Design review of an antibody Fv against a DUF2867 domain-containing protein

A lysine on a strand is the most distinctive residue of this site, offering a binder its charge, its long side chain and its backbone. It belongs to a DUF2867 domain-containing protein from Alphaproteobacteria, of which the sequence here may be a single domain.

Target: MTKARAVPMPGNSVLAPLYAGADLLDAFAIRLPAGASDDLEVLARAGFERPAGWIRALTRIRDVVMATVGVKSSRAIGLAAAGRGPVIGYFPLLSKSATELVVGEDDSHLDFRVTIQLRTDAANGRELVVGTVVHCHNRLGRIYLTMIAPFHRAIARANLEQAARAMKI

Starting Fv: VH: QVQLLESGAVLARPGTSVKISCKASGFTFTSKITHWVKQRPGQGLEWIGGNDVSFGVTMYDPKFQGRVTITADTSTSTVFMELSSLRSEDTAVYYCARPLRGSSLYWGQGTLVTVSS VL: DIQMTQSPSSLSASVGDRVTITCKASQDIGENLSWYQQKPEKAPKSLIYYADNLEDGVPSRFSGSGSGTDYTLTISSLQPEDFATYYCLQNNLFRGTFGGGTKVEIK

All structures and binding outcomes here are computed predictions, not measurements. Numbering runs sequentially along each chain and follows no antibody scheme. Binder residues are marked heavy or light, and all others are the target's. The template is the best design so far, from which each variant is made.

At the start, the light chain meets the lysine, K96, and its neighbor S95, while heavy CDR-H2 lies against L18, D111, R113 and H135.

Variant 1. Heavy S31G removes a CDR-H1 side chain that only grazes L94, D106 and R113. Predicted binding is essentially unchanged, and the template stays. The glycine still brushes D106 and R113, while heavy F29 loses packing against A80 and E105, and heavy S54 against D111. The serine side chain probably contributes little here.

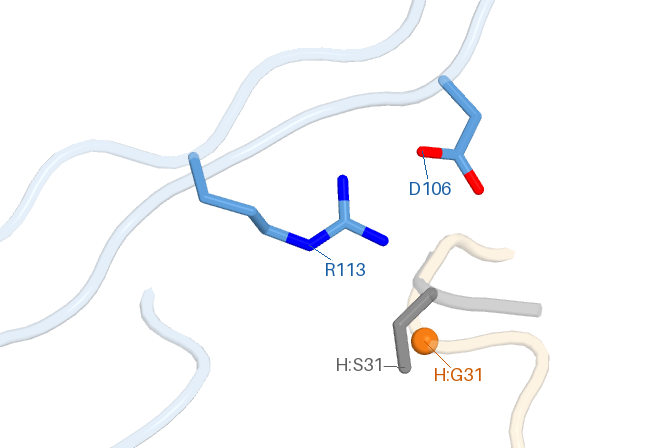
Heavy S31G beside target D106 and R113, with the old side chain in gray, the new residue in orange and the target's residues in blue. The close-ups each come from a single predicted structure, whose polar contacts are dashed; the text follows the consensus of the predictions, so the two can differ.

Variant 2. Heavy S54H replaces a CDR-H2 serine that hydrogen bonds to D106 and D111, rests against D111 and bonds through its backbone to H135. Predicted affinity falls, so the serine is kept. The calculation cannot place this variant reliably, leaving its contacts unknown. A histidine ring may be too bulky for a polar niche that accommodates a small hydroxyl.

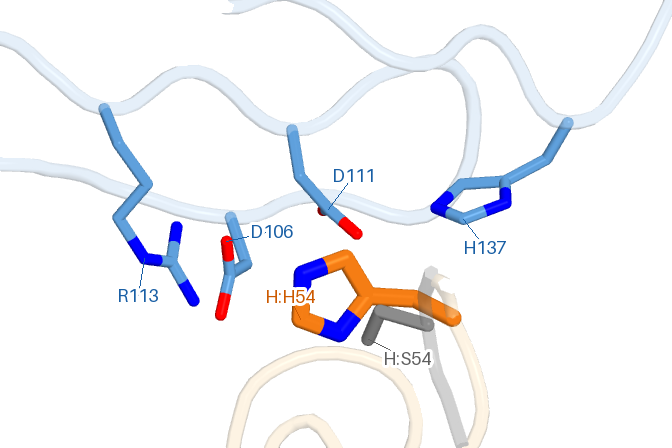
Heavy S54H with target D106, D111, R113 and H137.

Variant 3. Heavy L100Y+S103P alters CDR-H3, where the leucine skims R84 and the serine has no consistent contact with the target. The pair is predicted to strengthen binding and enters the template. Heavy Y100 still only skims R84, and heavy P103 just reaches L94, so the contacts do not explain the gain. Proline might stiffen the loop in a useful shape, but neither edit is tested alone.

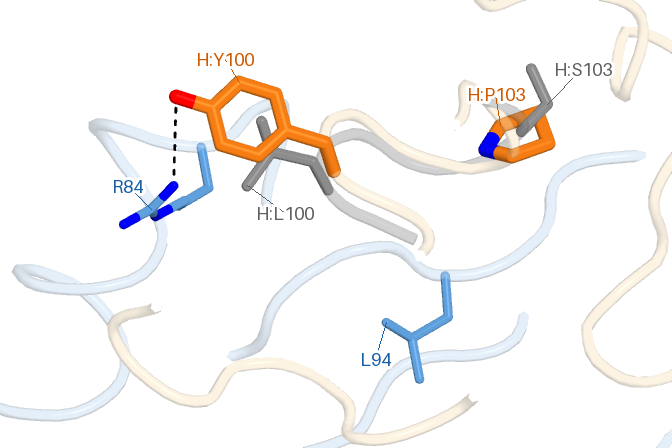
Heavy L100Y+S103P with target R84 and L94.

Variant 4. Light I29F+L93N changes a CDR-L1 isoleucine at the fringe of K96 and a CDR-L3 leucine that lies against target L94. Predicted affinity is far lower, and both edits are dropped. No dependable binding pose emerges. Asparagine may spoil a nonpolar contact, or phenylalanine may distort the loop that holds K96, and the two possibilities cannot be separated.

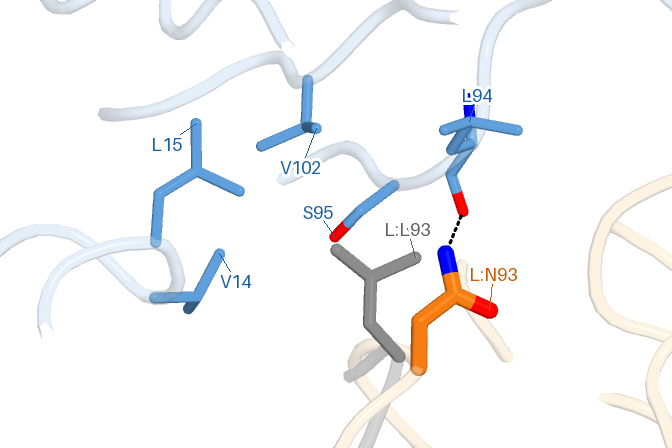
Light L93N with target V14, L15, L94, S95 and V102.

Variant 5. Light N92A+F94L trims CDR-L3 residues that sit against V14 and L18, respectively. Predicted affinity holds about level, and the template is retained. Light A92 keeps the V14 contact, whereas light L94 only brushes P17 and L18. Heavy M59 gains packing with P17 and light L93 with V14, while heavy F55 loses it with D111. These small shifts may offset one another.

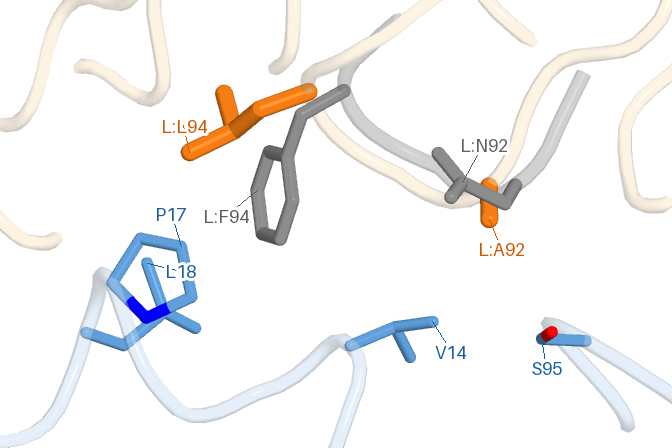
Light N92A+F94L with target V14, P17, L18 and S95.

Variant 6. Heavy P103F + light N32D replaces the CDR-H3 proline that just reaches L94, along with a CDR-L1 asparagine. The asparagine nestles against S95 and K96, hydrogen bonding to S95 and to the K96 backbone. The combination is strongly disfavored by the calculation and is discarded. Its placement on the target is uncertain. An aspartate side chain cannot donate hydrogen bonds as the amide can, which may matter on this strand, though a bulky ring in place of proline could also disturb CDR-H3.

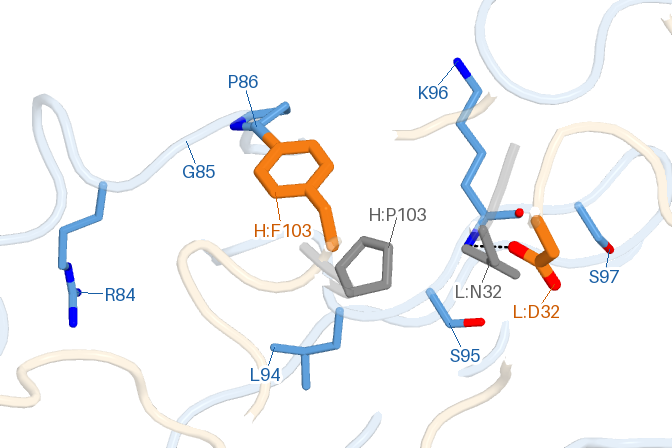
Heavy P103F + light N32D with target R84, G85, P86, L94, S95, K96 and S97.

Variant 7. Light E31D shortens the CDR-L1 acid that engages K96 through a salt bridge, packing and a hydrogen bond between backbones. Predicted affinity rises, and this becomes the template. Aspartate keeps all of those interactions, and elsewhere the backbone of heavy T28 gains a hydrogen bond to R84. The gain belongs to this single edit, although the local contacts do not explain it. Perhaps the shorter acid gives up less flexibility when it pairs with the lysine.

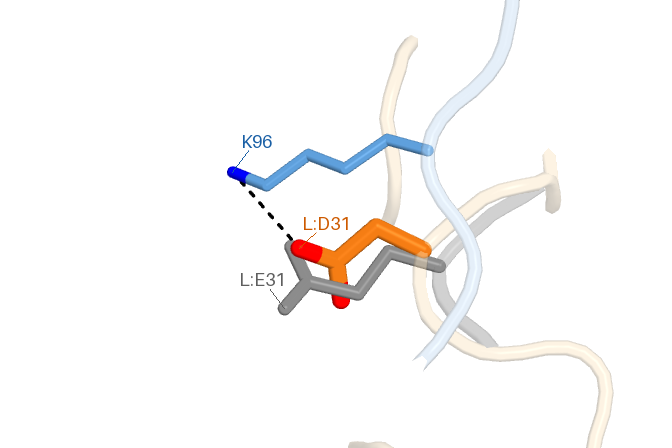
Light E31D with target K96.

Variant 8. Heavy R101G + light F94G removes a large side chain from each CDR3. The arginine lies along R84 and hydrogen bonds to the backbones of G83 and R84, while the phenylalanine covers V14 and L18. Predicted binding is greatly reduced, and the template stands. There is no trustworthy pose from which to read new contacts. Lost packing, lost hydrogen bonds and looser loops are all plausible causes, with no way to divide them between the edits.

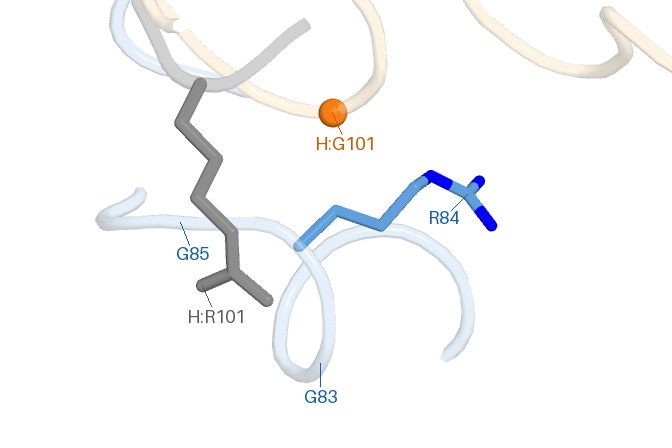
Heavy R101G, overlaid on the template's pose, with target G83, R84 and G85.

Variant 9. Heavy S54A+R101K changes the serine that hydrogen bonds to D111 and the arginine that bonds to the G83 and R84 backbones. Predicted affinity falls sharply, and neither edit is kept. Heavy A54 still touches D111 and retains its backbone bond to H135, and heavy K101 still lies along R84, but the side-chain hydrogen bonds vanish at both positions. Since packing survives, losing those bonds at one or both sites is the likely cost.

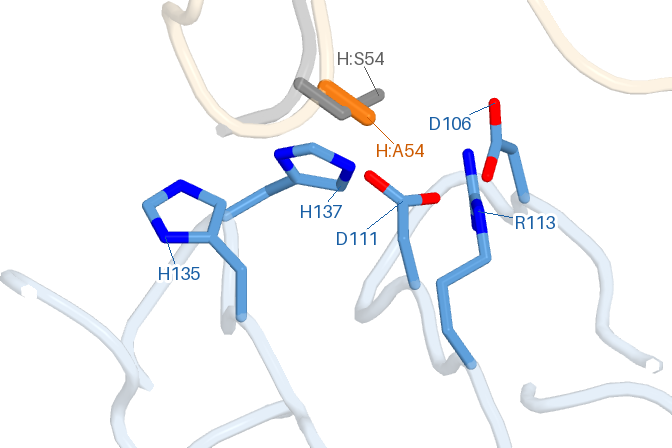
Heavy S54A with target D106, D111, R113, H135 and H137.

Variant 10. Heavy S31T + light Y50F adds a methyl group in CDR-H1 and removes a hydroxyl in CDR-L2. The serine grazes D106 and R113, while the tyrosine lies across P86, L93, S95 and K96 and hydrogen bonds to the L93 and S95 backbones. Predicted binding is improved, and both edits join the template. Heavy T31 now fits against L94 and R113, and light F50 gives up the hydrogen bonds but extends its packing to L94. Heavy T30 gains a backbone-to-backbone bond with D106, heavy K32 gains salt bridges to D106 and D111, and heavy T28 loses its bond to R84. Fuller cover of L94 and better charge pairing may explain the result, though neither edit can be credited alone.

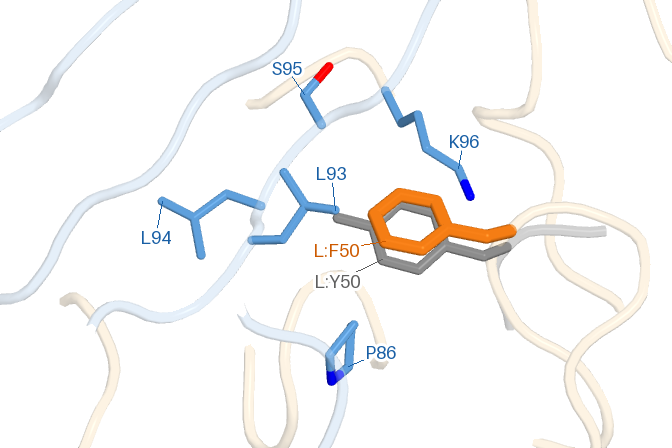
Light Y50F with target P86, L93, L94, S95 and K96.

Variant 11. Heavy D52W puts a large aromatic residue in place of the CDR-H2 aspartate that touches L18 and forms a salt bridge with R113. The edit is predicted to weaken binding and is set aside. Tryptophan leans on L18 and R113 but cannot pair with the charge. Heavy T30 loses its D106 bond, and heavy K32 its salt bridges. Heavy F29 picks up K72, and hydrogen bonds form from heavy T31 to R113 and from heavy K32 to the D107 backbone. These additions apparently fail to repay the disrupted charge network.

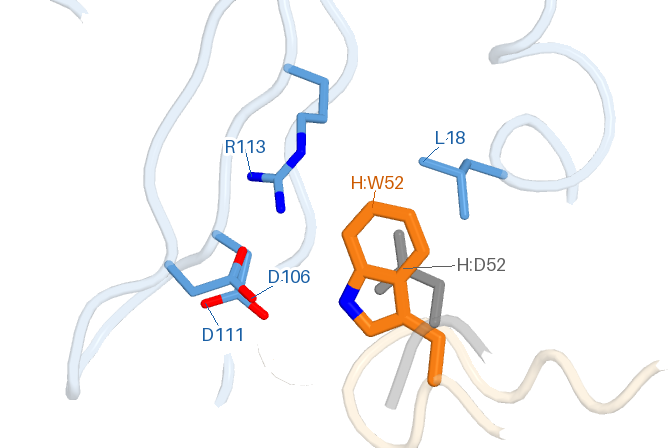
Heavy D52W with target L18, D106, D111 and R113.

Variant 12. Heavy R101K + light N53K replaces the arginine, which in this template simply rests on R84, and a CDR-L2 asparagine with no lasting target contact. Predicted affinity is about the same, so the template is unaltered. Heavy K101 keeps the R84 contact, and light K53 remains unengaged. Heavy T28 gains a hydrogen bond to R84, and heavy K32 loses its bridge to D111. This tolerance of lysine points toward heavy S54A as the costly edit in variant 9, but only tentatively, because the arginine makes additional hydrogen bonds in that earlier template.

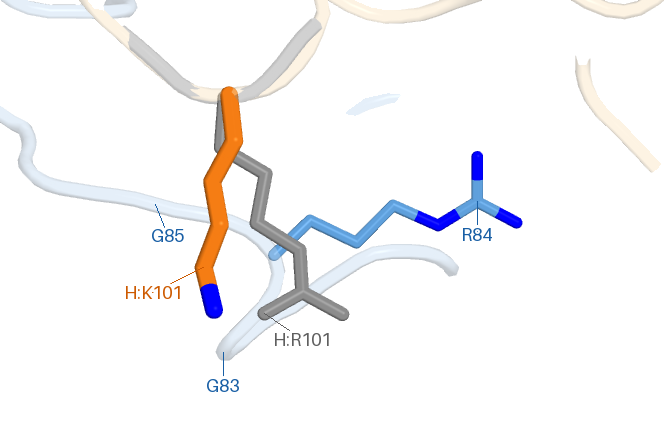
Heavy R101K with target G83, R84 and G85.

Variant 13. Light D31E+F50Y restores the starting residues at the acid paired with K96 and at the ring spanning P86 and L93 through K96. Predicted affinity is lower, and the template keeps aspartate and phenylalanine. Glutamate makes the same kinds of contact with K96. Tyrosine regains its bonds to the L93 and S95 backbones, but its packing shrinks to P86 and L93. Light N32 also loses packing with S95, and heavy K32 loses its D106 packing and D111 bridge. The result agrees with variants 7 and 10, yet undoing the aspartate edit could account for it without any penalty from tyrosine.

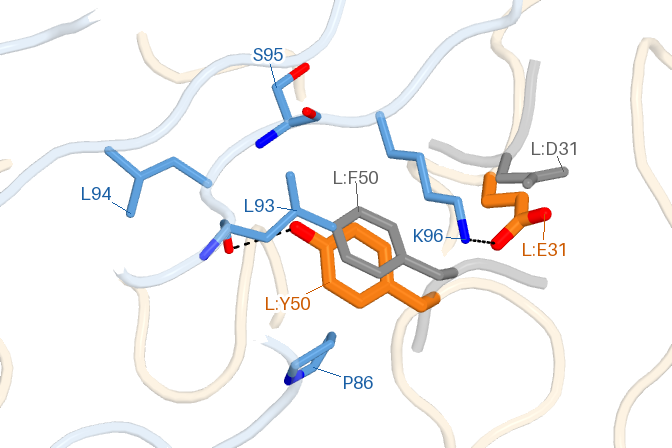
Light D31E+F50Y with target P86, L93, L94, S95 and K96.

Variant 14. Heavy F29L+T30R changes adjacent CDR-H1 residues. The phenylalanine sits in a largely nonpolar pocket formed by I77, A81, V87, Y90, F91, P92 and E105, and the threonine's backbone bonds to that of D106. Predicted binding is roughly unchanged, and the edits are not adopted. Heavy L29 has no stable hold on the target. Heavy R30 keeps the D106 bond, stretches across A80, A81, P92 and E105, hydrogen bonds to the I77 backbone and forms a salt bridge with E105, although it approaches the like charge of R84. Heavy K32 loses its D106 packing and D111 bridge, and heavy D52 its L18 contact. The arginine's new interactions probably compensate for the vacated pocket.

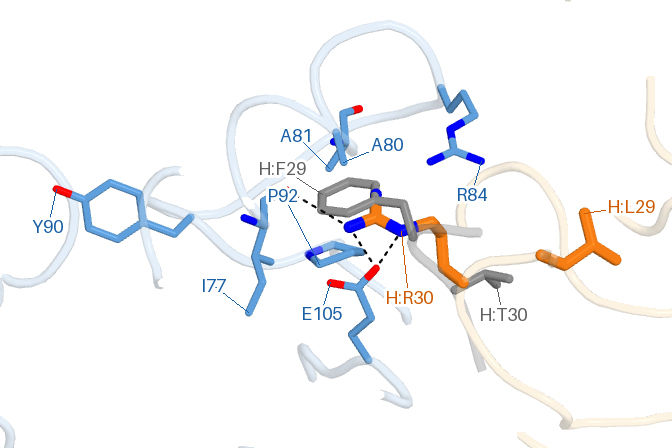
Heavy F29L+T30R with target I77, A80, A81, R84, Y90, P92 and E105.

The best design overall is variant 10, which carries heavy S31T+L100Y+S103P and light E31D+Y50F. Its predicted affinity is far higher than that of the starting Fv, and its interface is modelled with confidence.

Final Fv: VH: QVQLLESGAVLARPGTSVKISCKASGFTFTTKITHWVKQRPGQGLEWIGGNDVSFGVTMYDPKFQGRVTITADTSTSTVFMELSSLRSEDTAVYYCARPYRGPSLYWGQGTLVTVSS VL: DIQMTQSPSSLSASVGDRVTITCKASQDIGDNLSWYQQKPEKAPKSLIYFADNLEDGVPSRFSGSGSGTDYTLTISSLQPEDFATYYCLQNNLFRGTFGGGTKVEIK

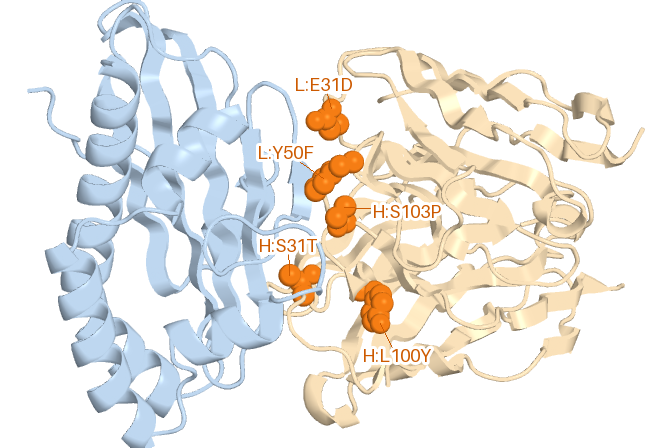
The whole final complex, with the target in pale blue, the binder in pale orange and the side chains that differ from the start as orange spheres.

Along the strand bearing K96, the predictions favor a short acid at light 31, the only improvement traced to a single edit. With less certainty, they favor an amide at light 32 for S95 and the K96 backbone, and nonpolar cover of target L94 from light F50, light L93 and heavy T31. At the charged patch of D106, D111 and R113, they favor aspartate at heavy 52 and a small hydrogen bond donor, serine, at heavy 54. Heavy K32 and heavy F55 also carry this part of the modelled interface, but are untested.

Heavy F29 fills the pocket around I77 and P92, although leucine is tolerated there when paired with arginine at heavy 30. In CDR-H3, the predictions favor heavy Y100 and P103 as a pair, and accept either arginine or lysine at heavy 101 against R84. They disfavor histidine at heavy 54 and tryptophan at heavy 52. The largest predicted losses come from paired edits that strip hydrogen bonding groups or nonpolar side chains from engaged positions, so light I29F+L93N, heavy P103F + light N32D, heavy R101G + light F94G and heavy S54A+R101K are the combinations to avoid.